User: What surface does this minibinder cover on its target, a lipase member H-like protein from Sitodiplosis mosellana?

Target: MKEIILLVVFTLATSAMDIEQPKTFFDVQNDVEINLYTLKNPTEPQILVINDTNSIEESHFNRNVPTRIFIHGFQSKGELKTSLTGAYFLKGKKNVNLIGVNWEKASRTFNYLAASRYVEKIGTRAAEFVDFMVDNKIIKLTDLTVIGFSLGAHIAGITGKRVRSGKIPKIVGLDPAKPLFSLDKPDERLDSNDAIHVETIHTSKLGFFDPLGIVSFYPNGGRSQPGCTWDIVRSFFF

Starting binder: MKARFIIDAPGRRVTIDAEGTRDELVRQLMASIRAEVRRVRAENPRRLRVNIFLYVELKDGPYEVYVRITP

Folding the sequences together gives this model.
């Protein structure tokens, strides 16, 4: 009981899931939503559609600035939190494409065993998005950073493994999820070879303590964060 | 605000006294850490994984940030 509740809390999900999802098949092709945020639309996402270049052209996507992909964790609502988009566009005034990989329909499942199947499938779909954007010269791979939280850290790793266009320059894993993942199975998780530069940040004892990146950060020893150290952790998101 | 960064890495210890806004201090801290990480990795003939432990402490003076960089 405690460990199941702890796993739910670890995803930082505050979901109001008062109505349990029906027994619905998760269809990666249709249920993974790609959400664009820019300086022109800092709070209202625009949907980008894989293999549909018109969806890009009709959006605020800016071909001349870096692209950041963010992948949420277990039980998270899929839209990026206003605290994140506000830090980028309202406070930080960053001229970037911030893209959320929204897999909320699967991430609100309580069956954690199924999470490993979703991790691979979502990461493969995110890699298809990256390849679509590179193949159509919408982004240069060298301008891409992929950032993932919890299960999203492993999804970011799978994305790096599956992108055909080349090696992603940077992946940042925040508190990579530990339950159901192991050091001796790097193909199933975030690994230091998944990008040219893989960083991990360890803020909670609920995730991996073992370093999974080439560079691994341990604010306050990597266990719990008193208030002032959160500014340091936040700096990894820009 | 005033801060002292103590960055303890293989082969040397760097102490930096700094002043600025919180955001400016965080940016300077991270830049200093990344510079030390680049040095440590460049000086190791095998690609070395680097772990960075950070601790923030308030004393009767400036903030003190202790950083330990280890293979």
């Amino acid at each position: 009981m405690k460990e199941i509740i702890l796993l739910v809390v670890f995803t930082l999900a505050t979901s109001a899931m008062d109505i349990e999802q029906p027994k619905t098949f998760f269809d990666v092709q249709n249920d993974v939503e790609i959400n664009l945020y820019t300086l022109k639309n800092p709070t209202e996402p625009q949907i980008l559609v894989i293999n549909d270049t018109n969806s890009i052209e009709e959006s605020h996507f800016n071909r001349n600035v870096p692209t950041r992909i963010f992948i949420h964790g277990f039980q998270s609502k899929g839209e990026l939190k206003t605290s994140l988009t506000g830090a980028y566009f309202l406070k930080g005034k960053k001229n970037v494409n911030l893209i959320g990989v929204n897999w909320e329909k699967a991430s609100r499942t309580f069956n954690y065993l199924a999470a490993s199947r979703y991790v691979e499938k979502i990461g493969t779909r995110a890699a298809e998005f990256v390849d679509f954007m590179v193949d159509n010269k919408i982004i240069k791979l060298t301008d891409l950073t992929v950032i993932g939280f919890s299960l999203g850290a492993h999804i970011a790793g799978i994305t790096g493994k599956r992108v055909r266009s080349g090696k992603i320059p940077k992946i940042v894993g925040l508190d990579p999820a530990k339950p159901l993942f192991s050091l001796d199975k790097p193909d199933e998780r975030l690994d230091s070879n998944d990008a040219i530069h893989v960083e991990t940040i360890h803020t909670s004892k609920l995730g991996f303590f073992d370093p999974l990146g080439i560079v691994s950060f341990y604010p306050n020893g990597g266990r719990s964060q008193p208030g002032c150290t959160w500014d340091i952790v936040r700096s990894f998101f820009f | 605000m005033k801060a002292r960064f103590i960055i303890d890495a293989p082969g040397r210890r760097v102490t930096i006294d700094a002043e600025g806004t919180r955001d400016e201090l965080v940016r300077q801290l991270m830049a200093s850490i990344r510079a030390e990480v680049r040095r440590v990795r460049a000086e190791n003939p095998r690609r070395l994984r680097v772990n960075i432990f950070l601790y923030v402490e308030l004393k009767d003076g400036p903030y003190e940030v202790y950083v330990r960089i280890t293979p």

Advisor: It covers a target strand running from V215 to P219, its flanking loops, and a helical patch around D231, I232 and F236. The binder's third strand pairs with the target strand, while its first helix lies alongside. Every structure and outcome here is computed, and none is measured. Residues I number up to 71 belong to the binder, and higher ones to the target.

User: What happens with R22->H and V56->T?

Advisor: In the binder's helix, R22 forms a salt bridge with D231, while loop residue V56 rests against C228 and T229. Predicted affinity falls sharply, so the starting design remains the baseline. H22 meets I232 and hydrogen-bonds to S235, and T56 only grazes N220. Losing salt bridges at both R22 and R34 may contribute, but neither substitution is isolated.

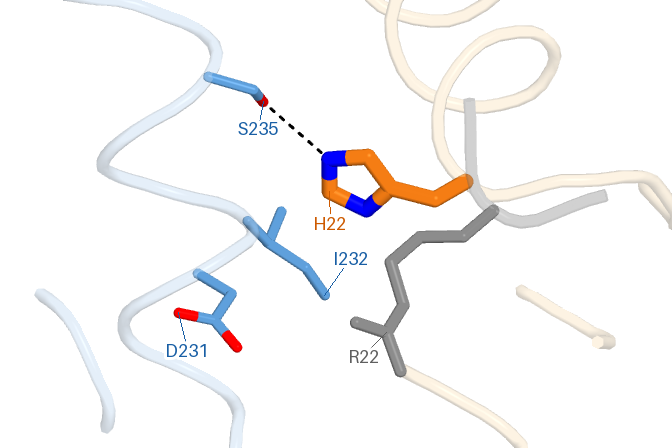
R22->H near D231, I232 and S235, with the old binder overlaid on the new pose, the old side chain gray, the new one orange and target residues blue. Each close-up shows one of several predicted models, with close polar atoms joined by dashes; only those that persist from model to model count as bonds in the text.

User: And N51->D with V56->P?

Advisor: N51, in the pairing strand, touches P211 and Y218, and V56 touches C228 and T229. The pair is predicted to improve binding and becomes the baseline. D51 only brushes Y218, and P56 has no consistent partner. The strand slides by two residues: L48 now pairs with I214 and S216, V50 with S216 and Y218, and I52 with Y218 and N220. This register may fit better, though I cannot credit either substitution alone.

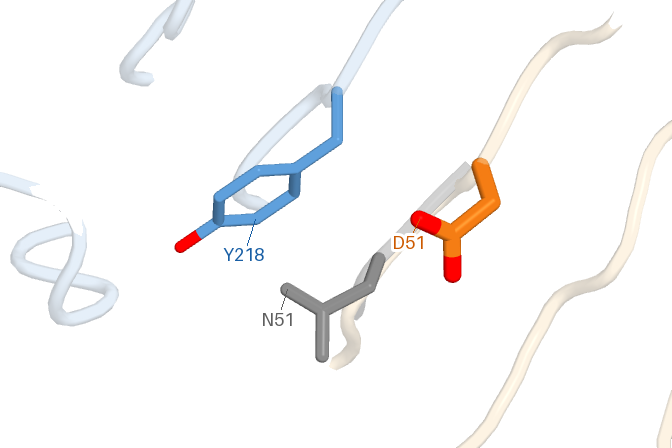
N51->D beside Y218, with the old binder overlaid on the new pose.

User: What about I52->T?

Advisor: Besides its backbone pairing, I52 touches I232. Predicted binding is reduced, and I52 stays. The binder repositions, with T52 against F236 and without its former backbone bonds. A smaller, polar side chain probably holds this hydrophobic spot less well.

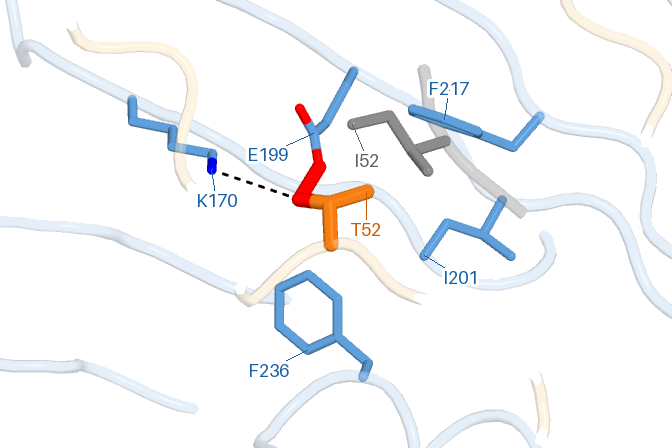
I52->T near E199, F217 and F236, with the old binder overlaid on the new pose.

User: How does R22->I fare?

Advisor: R22 lies against D231 and pairs with its charge. Predicted affinity falls, so the baseline stands. I22 still touches D231 but cannot form a salt bridge, the likely cost. The neighboring D23 gains a bridge to R234 but also sits near the like charge of D231.

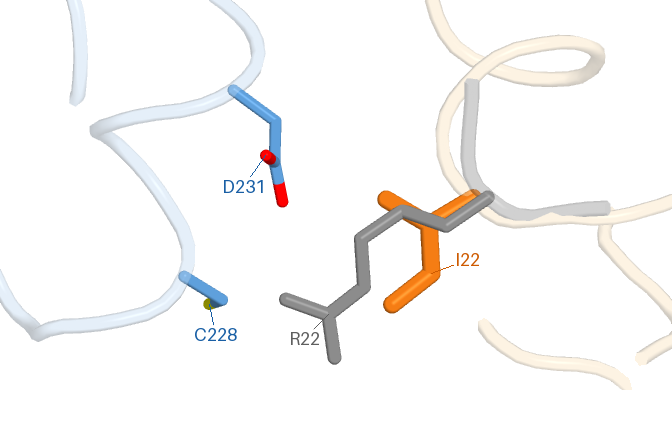
R22->I beside C228 and D231.

User: Suppose the variant has R34->V and R49->L.

Advisor: Helix residue R34 bridges to E199, close to the positive K170, and strand residue R49 leans on Y218. This variant is predicted to impair binding and is dropped. L49 touches P211 and Y218, but V34 makes no lasting contact, and M30 leaves F217. Losing the reach to E199 may matter, although the two effects cannot be separated.

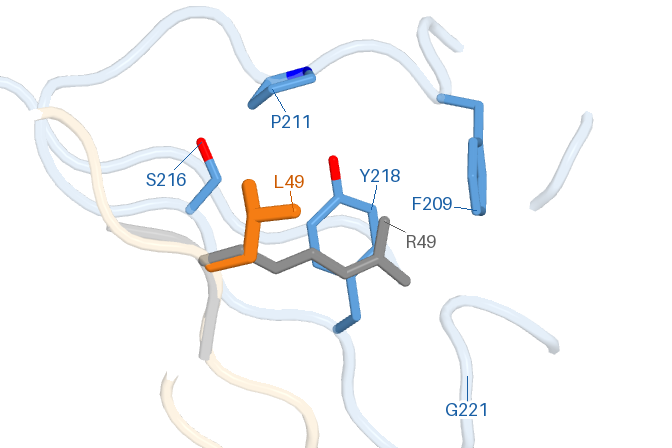
R49->L near F209, P211 and Y218.

User: What do R41->H and R47->P do?

Advisor: Both arginines touch I214, R41 from the helix and R47 from a loop, and R47 also hydrogen-bonds to the P211 backbone. Predicted binding is unchanged, and the baseline is kept. H41 and P47 both still meet I214, suggesting that this contact needs no positive charge and that the hydrogen bond is dispensable.

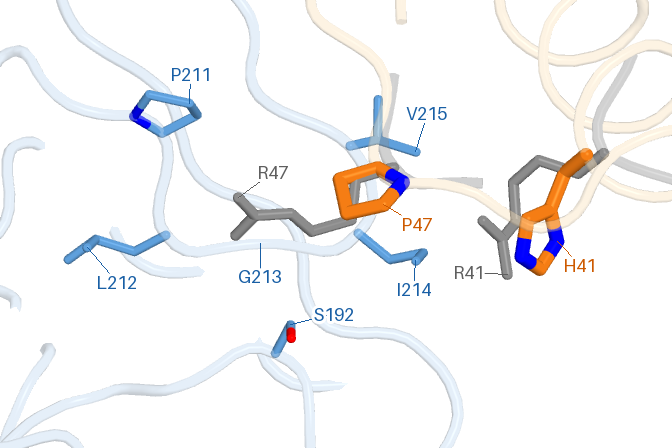
R47->P and R41->H around P211, I214 and V215.

User: And R22->E with R41->T?

Advisor: R22 holds the salt bridge to D231, and R41 covers I214. Predicted affinity falls, so neither is adopted. E22 moves to W230, as do M1, A3 and F5, while T41 loses steady contact and L29 leaves I232. Repulsion between glutamate and D231 is plausible, but the shorter residue at 41 could share the blame.

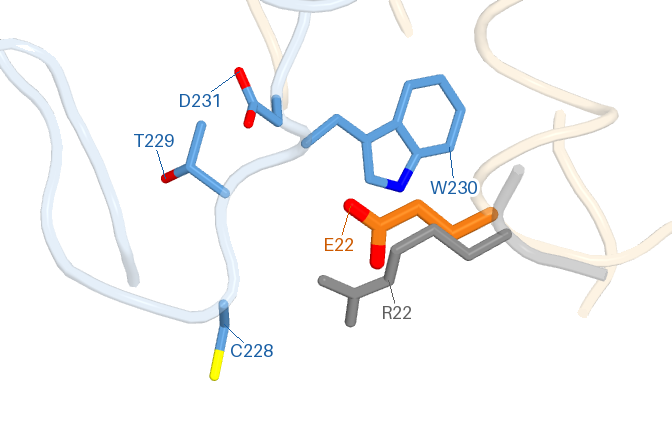
R22->E near T229, W230 and D231.

User: What comes of D51->S?

Advisor: D51 makes only glancing contact with Y218. Predicted binding is greatly reduced, and D51 stays. S51 sits against Y218, but the binder adopts a different placement. The local contacts do not explain this; aspartate may help favor the baseline's arrangement indirectly.

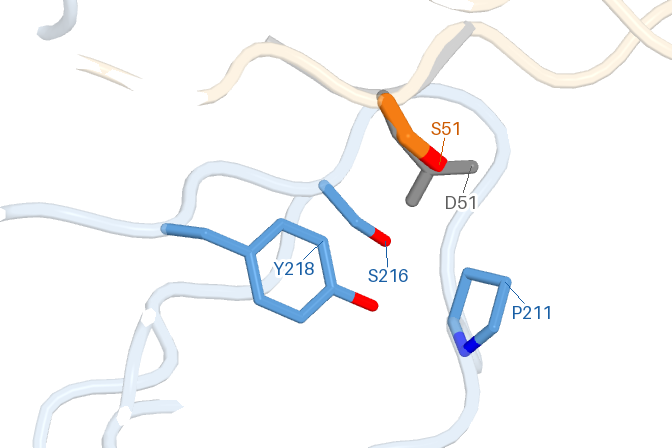
D51->S near P211, S216 and Y218, with the old binder overlaid on the new pose.

User: How about R34->Y?

Advisor: R34 pairs with E199 at the price of lying near K170. Predicted affinity rises, and Y34 joins the baseline. Tyrosine hydrogen-bonds to E199 and lies against both E199 and F217, while F53 gains contact with G221. It probably suits this mixed patch by keeping a polar link, adding an aromatic surface and removing a repulsion.

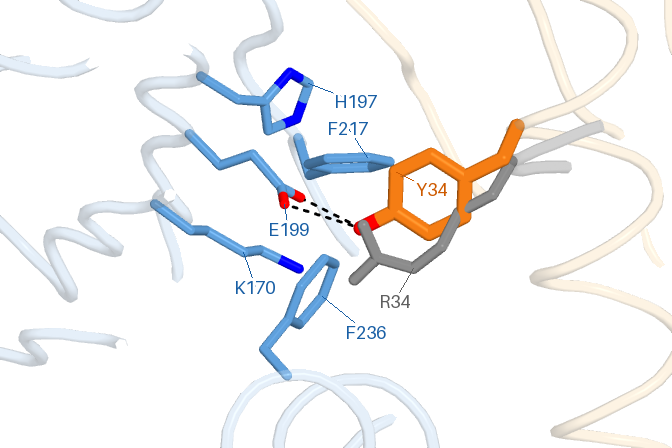
R34->Y among K170, E199 and F217.

User: What does R46->K do?

Advisor: R46 sits in a loop and just skims I214. Predicted binding holds level, so the baseline keeps R46. Lysine skims I214 too, as expected for a charge-preserving substitution at the rim.

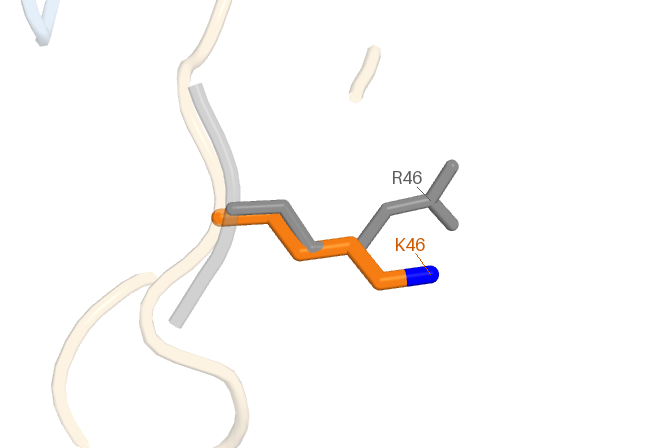
R46->K, with no target residue near enough to draw.

User: And V37->M with L48->W?

Advisor: V37 rests on V215 from the helix, and L48 pairs through its backbone with I214 and S216. Together they are predicted to impair binding and are not kept. M37 and W48 retain those contacts, and R47 even gains a salt bridge to D191. The contacts offer no clear explanation, though the added bulk may fit poorly.

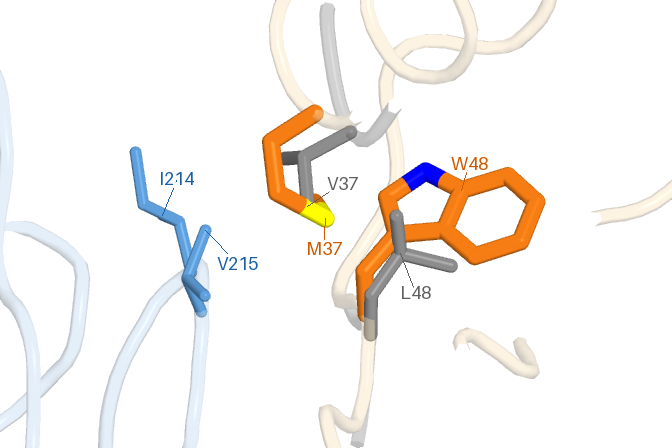
L48->W and V37->M beside I214 and V215.

User: What about V50->M?

Advisor: V50 pairs with S216 and Y218, its side chain against F217. Predicted affinity falls steeply, and valine stays. M50 keeps these contacts and reaches V215, but V37 loses its own contact there. Methionine may crowd the helix away, and it also favors strands less than valine does.

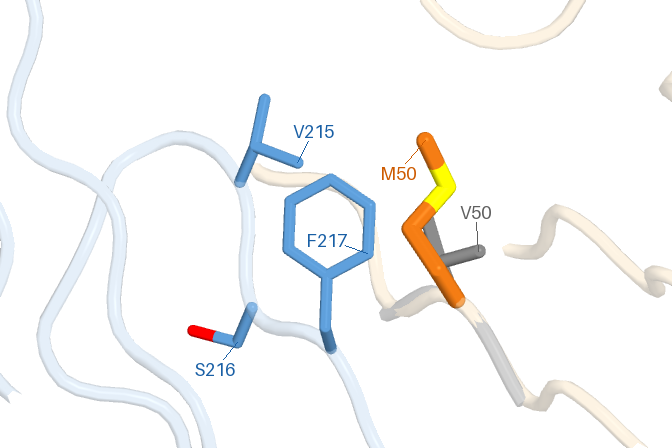
V50->M against V215, S216 and F217.

User: How do R41->Q and Y63->W fare?

Advisor: R41 touches I214, and Y63, in the binder's fourth strand, is marginally in contact with C228. Predicted binding is essentially unchanged, as is the baseline. Q41 grazes I214 and V215. W63 and V26 gain contact with I232 as L29 loses it, so gains and losses may cancel.

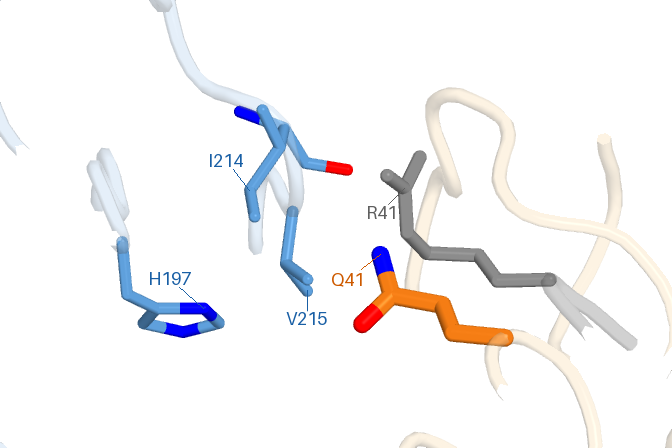
R41->Q near H197, I214 and V215.

User: Take R46->K, F53->D and L54->M together.

Advisor: R46 skims I214. In the pairing strand, F53 lies on N220 and G221, and L54 on C228, T229 and I232. Predicted binding is improved, and all three enter the baseline. K46 and D53 make only faint contacts, while M54 keeps T229 and I232 and gains a backbone hydrogen bond to N220. Since R46->K alone is neutral, the gain probably comes from 53, 54 or both, perhaps through better strand pairing.

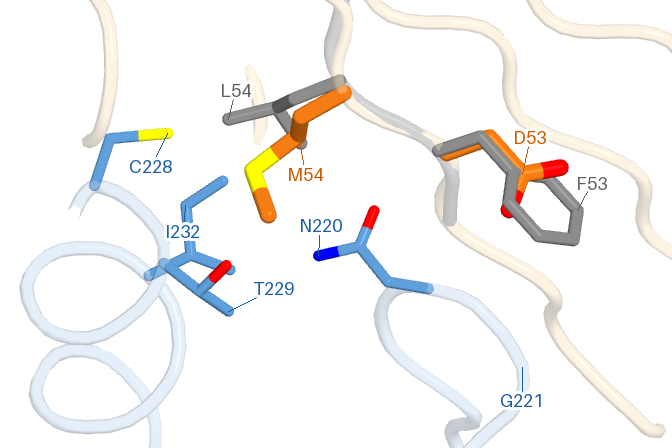
L54->M and F53->D near N220, G221, T229 and I232.

User: What happens with L48->R and D53->L?

Advisor: L48 makes backbone bonds to I214 and S216, and D53 brushes N220 and G221. The pair is predicted to impair binding severely and is discarded. The binder moves: R48 hydrogen-bonds to S192 and N193 in place of its strand partners, L53 meets Y218, and V37 leaves V215. Disrupted pairing is a likely cause, though either substitution could trigger it.

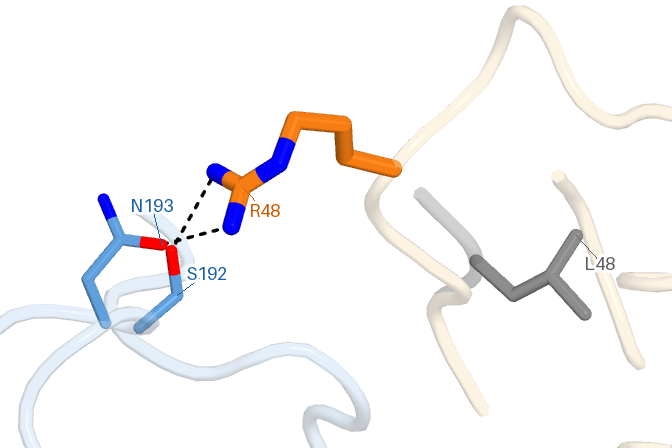
L48->R beside S192 and N193, with the old binder overlaid on the new pose.

User: And Y34->L?

Advisor: Y34 hydrogen-bonds to E199 and contacts F217. Predicted affinity falls, so tyrosine stays. Leucine hardly reaches either residue and has no hydroxyl, suggesting that hydrophobicity alone is not enough here.

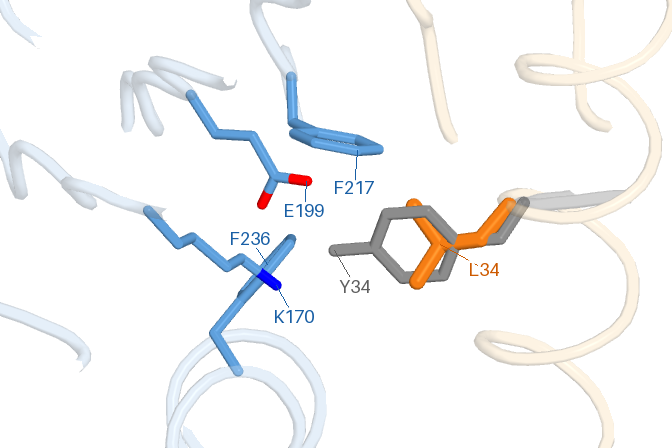
Y34->L near K170, E199 and F217.

User: What about V37->N, R47->A and I52->L?

Advisor: V37 touches V215, R47 touches I214 and hydrogen-bonds to S192, and I52 pairs with Y218 and N220. Predicted binding is drastically reduced, and the baseline stands. The binder cannot be placed reliably, so no new contacts can be trusted. A polar residue facing V215 or altered branching at 52 might be responsible, but that is conjecture.

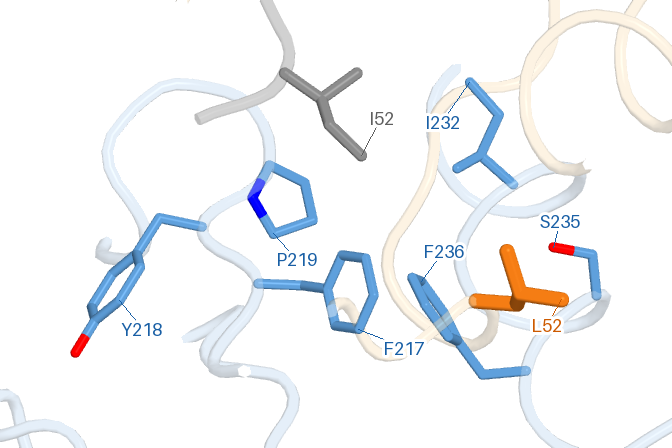
I52->L near F217, Y218 and I232, with the variant overlaid on the earlier design's pose.

User: Which design is best overall?

Advisor: The one carrying R34->Y, R46->K, N51->D, F53->D, L54->M and V56->P. Its predicted binding is far better than the start's, and its interface is modelled with confidence.

Final binder: MKARFIIDAPGRRVTIDAEGTRDELVRQLMASIYAEVRRVRAENPKRLRVDIDMYPELKDGPYEVYVRITP

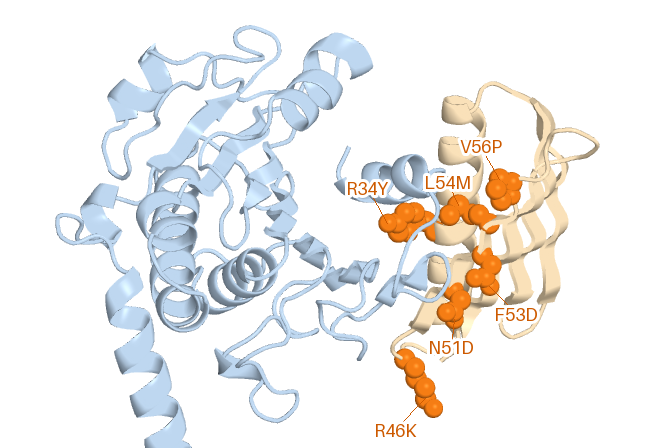
The final complex, with the target pale blue, the binder pale orange and side chains that differ from the start as orange spheres.

User: What does this target want from a binder?

Advisor: The predictions favor a strand whose backbone at 48, 50, 52 and 54 pairs with the target from I214 to N220. They prefer compact valine at 50 against F217, isoleucine at 52, and aspartate over serine at 51. Methionine at 54 covers T229 and I232, although its benefit is not separated from that of D53.

On the helix, they favor arginine at 22 for D231 and tyrosine at 34 for E199 and F217. Hydrophobic residues at 26, 29, 30 and 37 cover I232, F236 and V215, while positions 41, 46 and 47 tolerate some change. The predictions argue against removing the positive charge at 22, shortening 34, lengthening 50 or making 52 polar and, less certainly, against tryptophan or arginine at 48.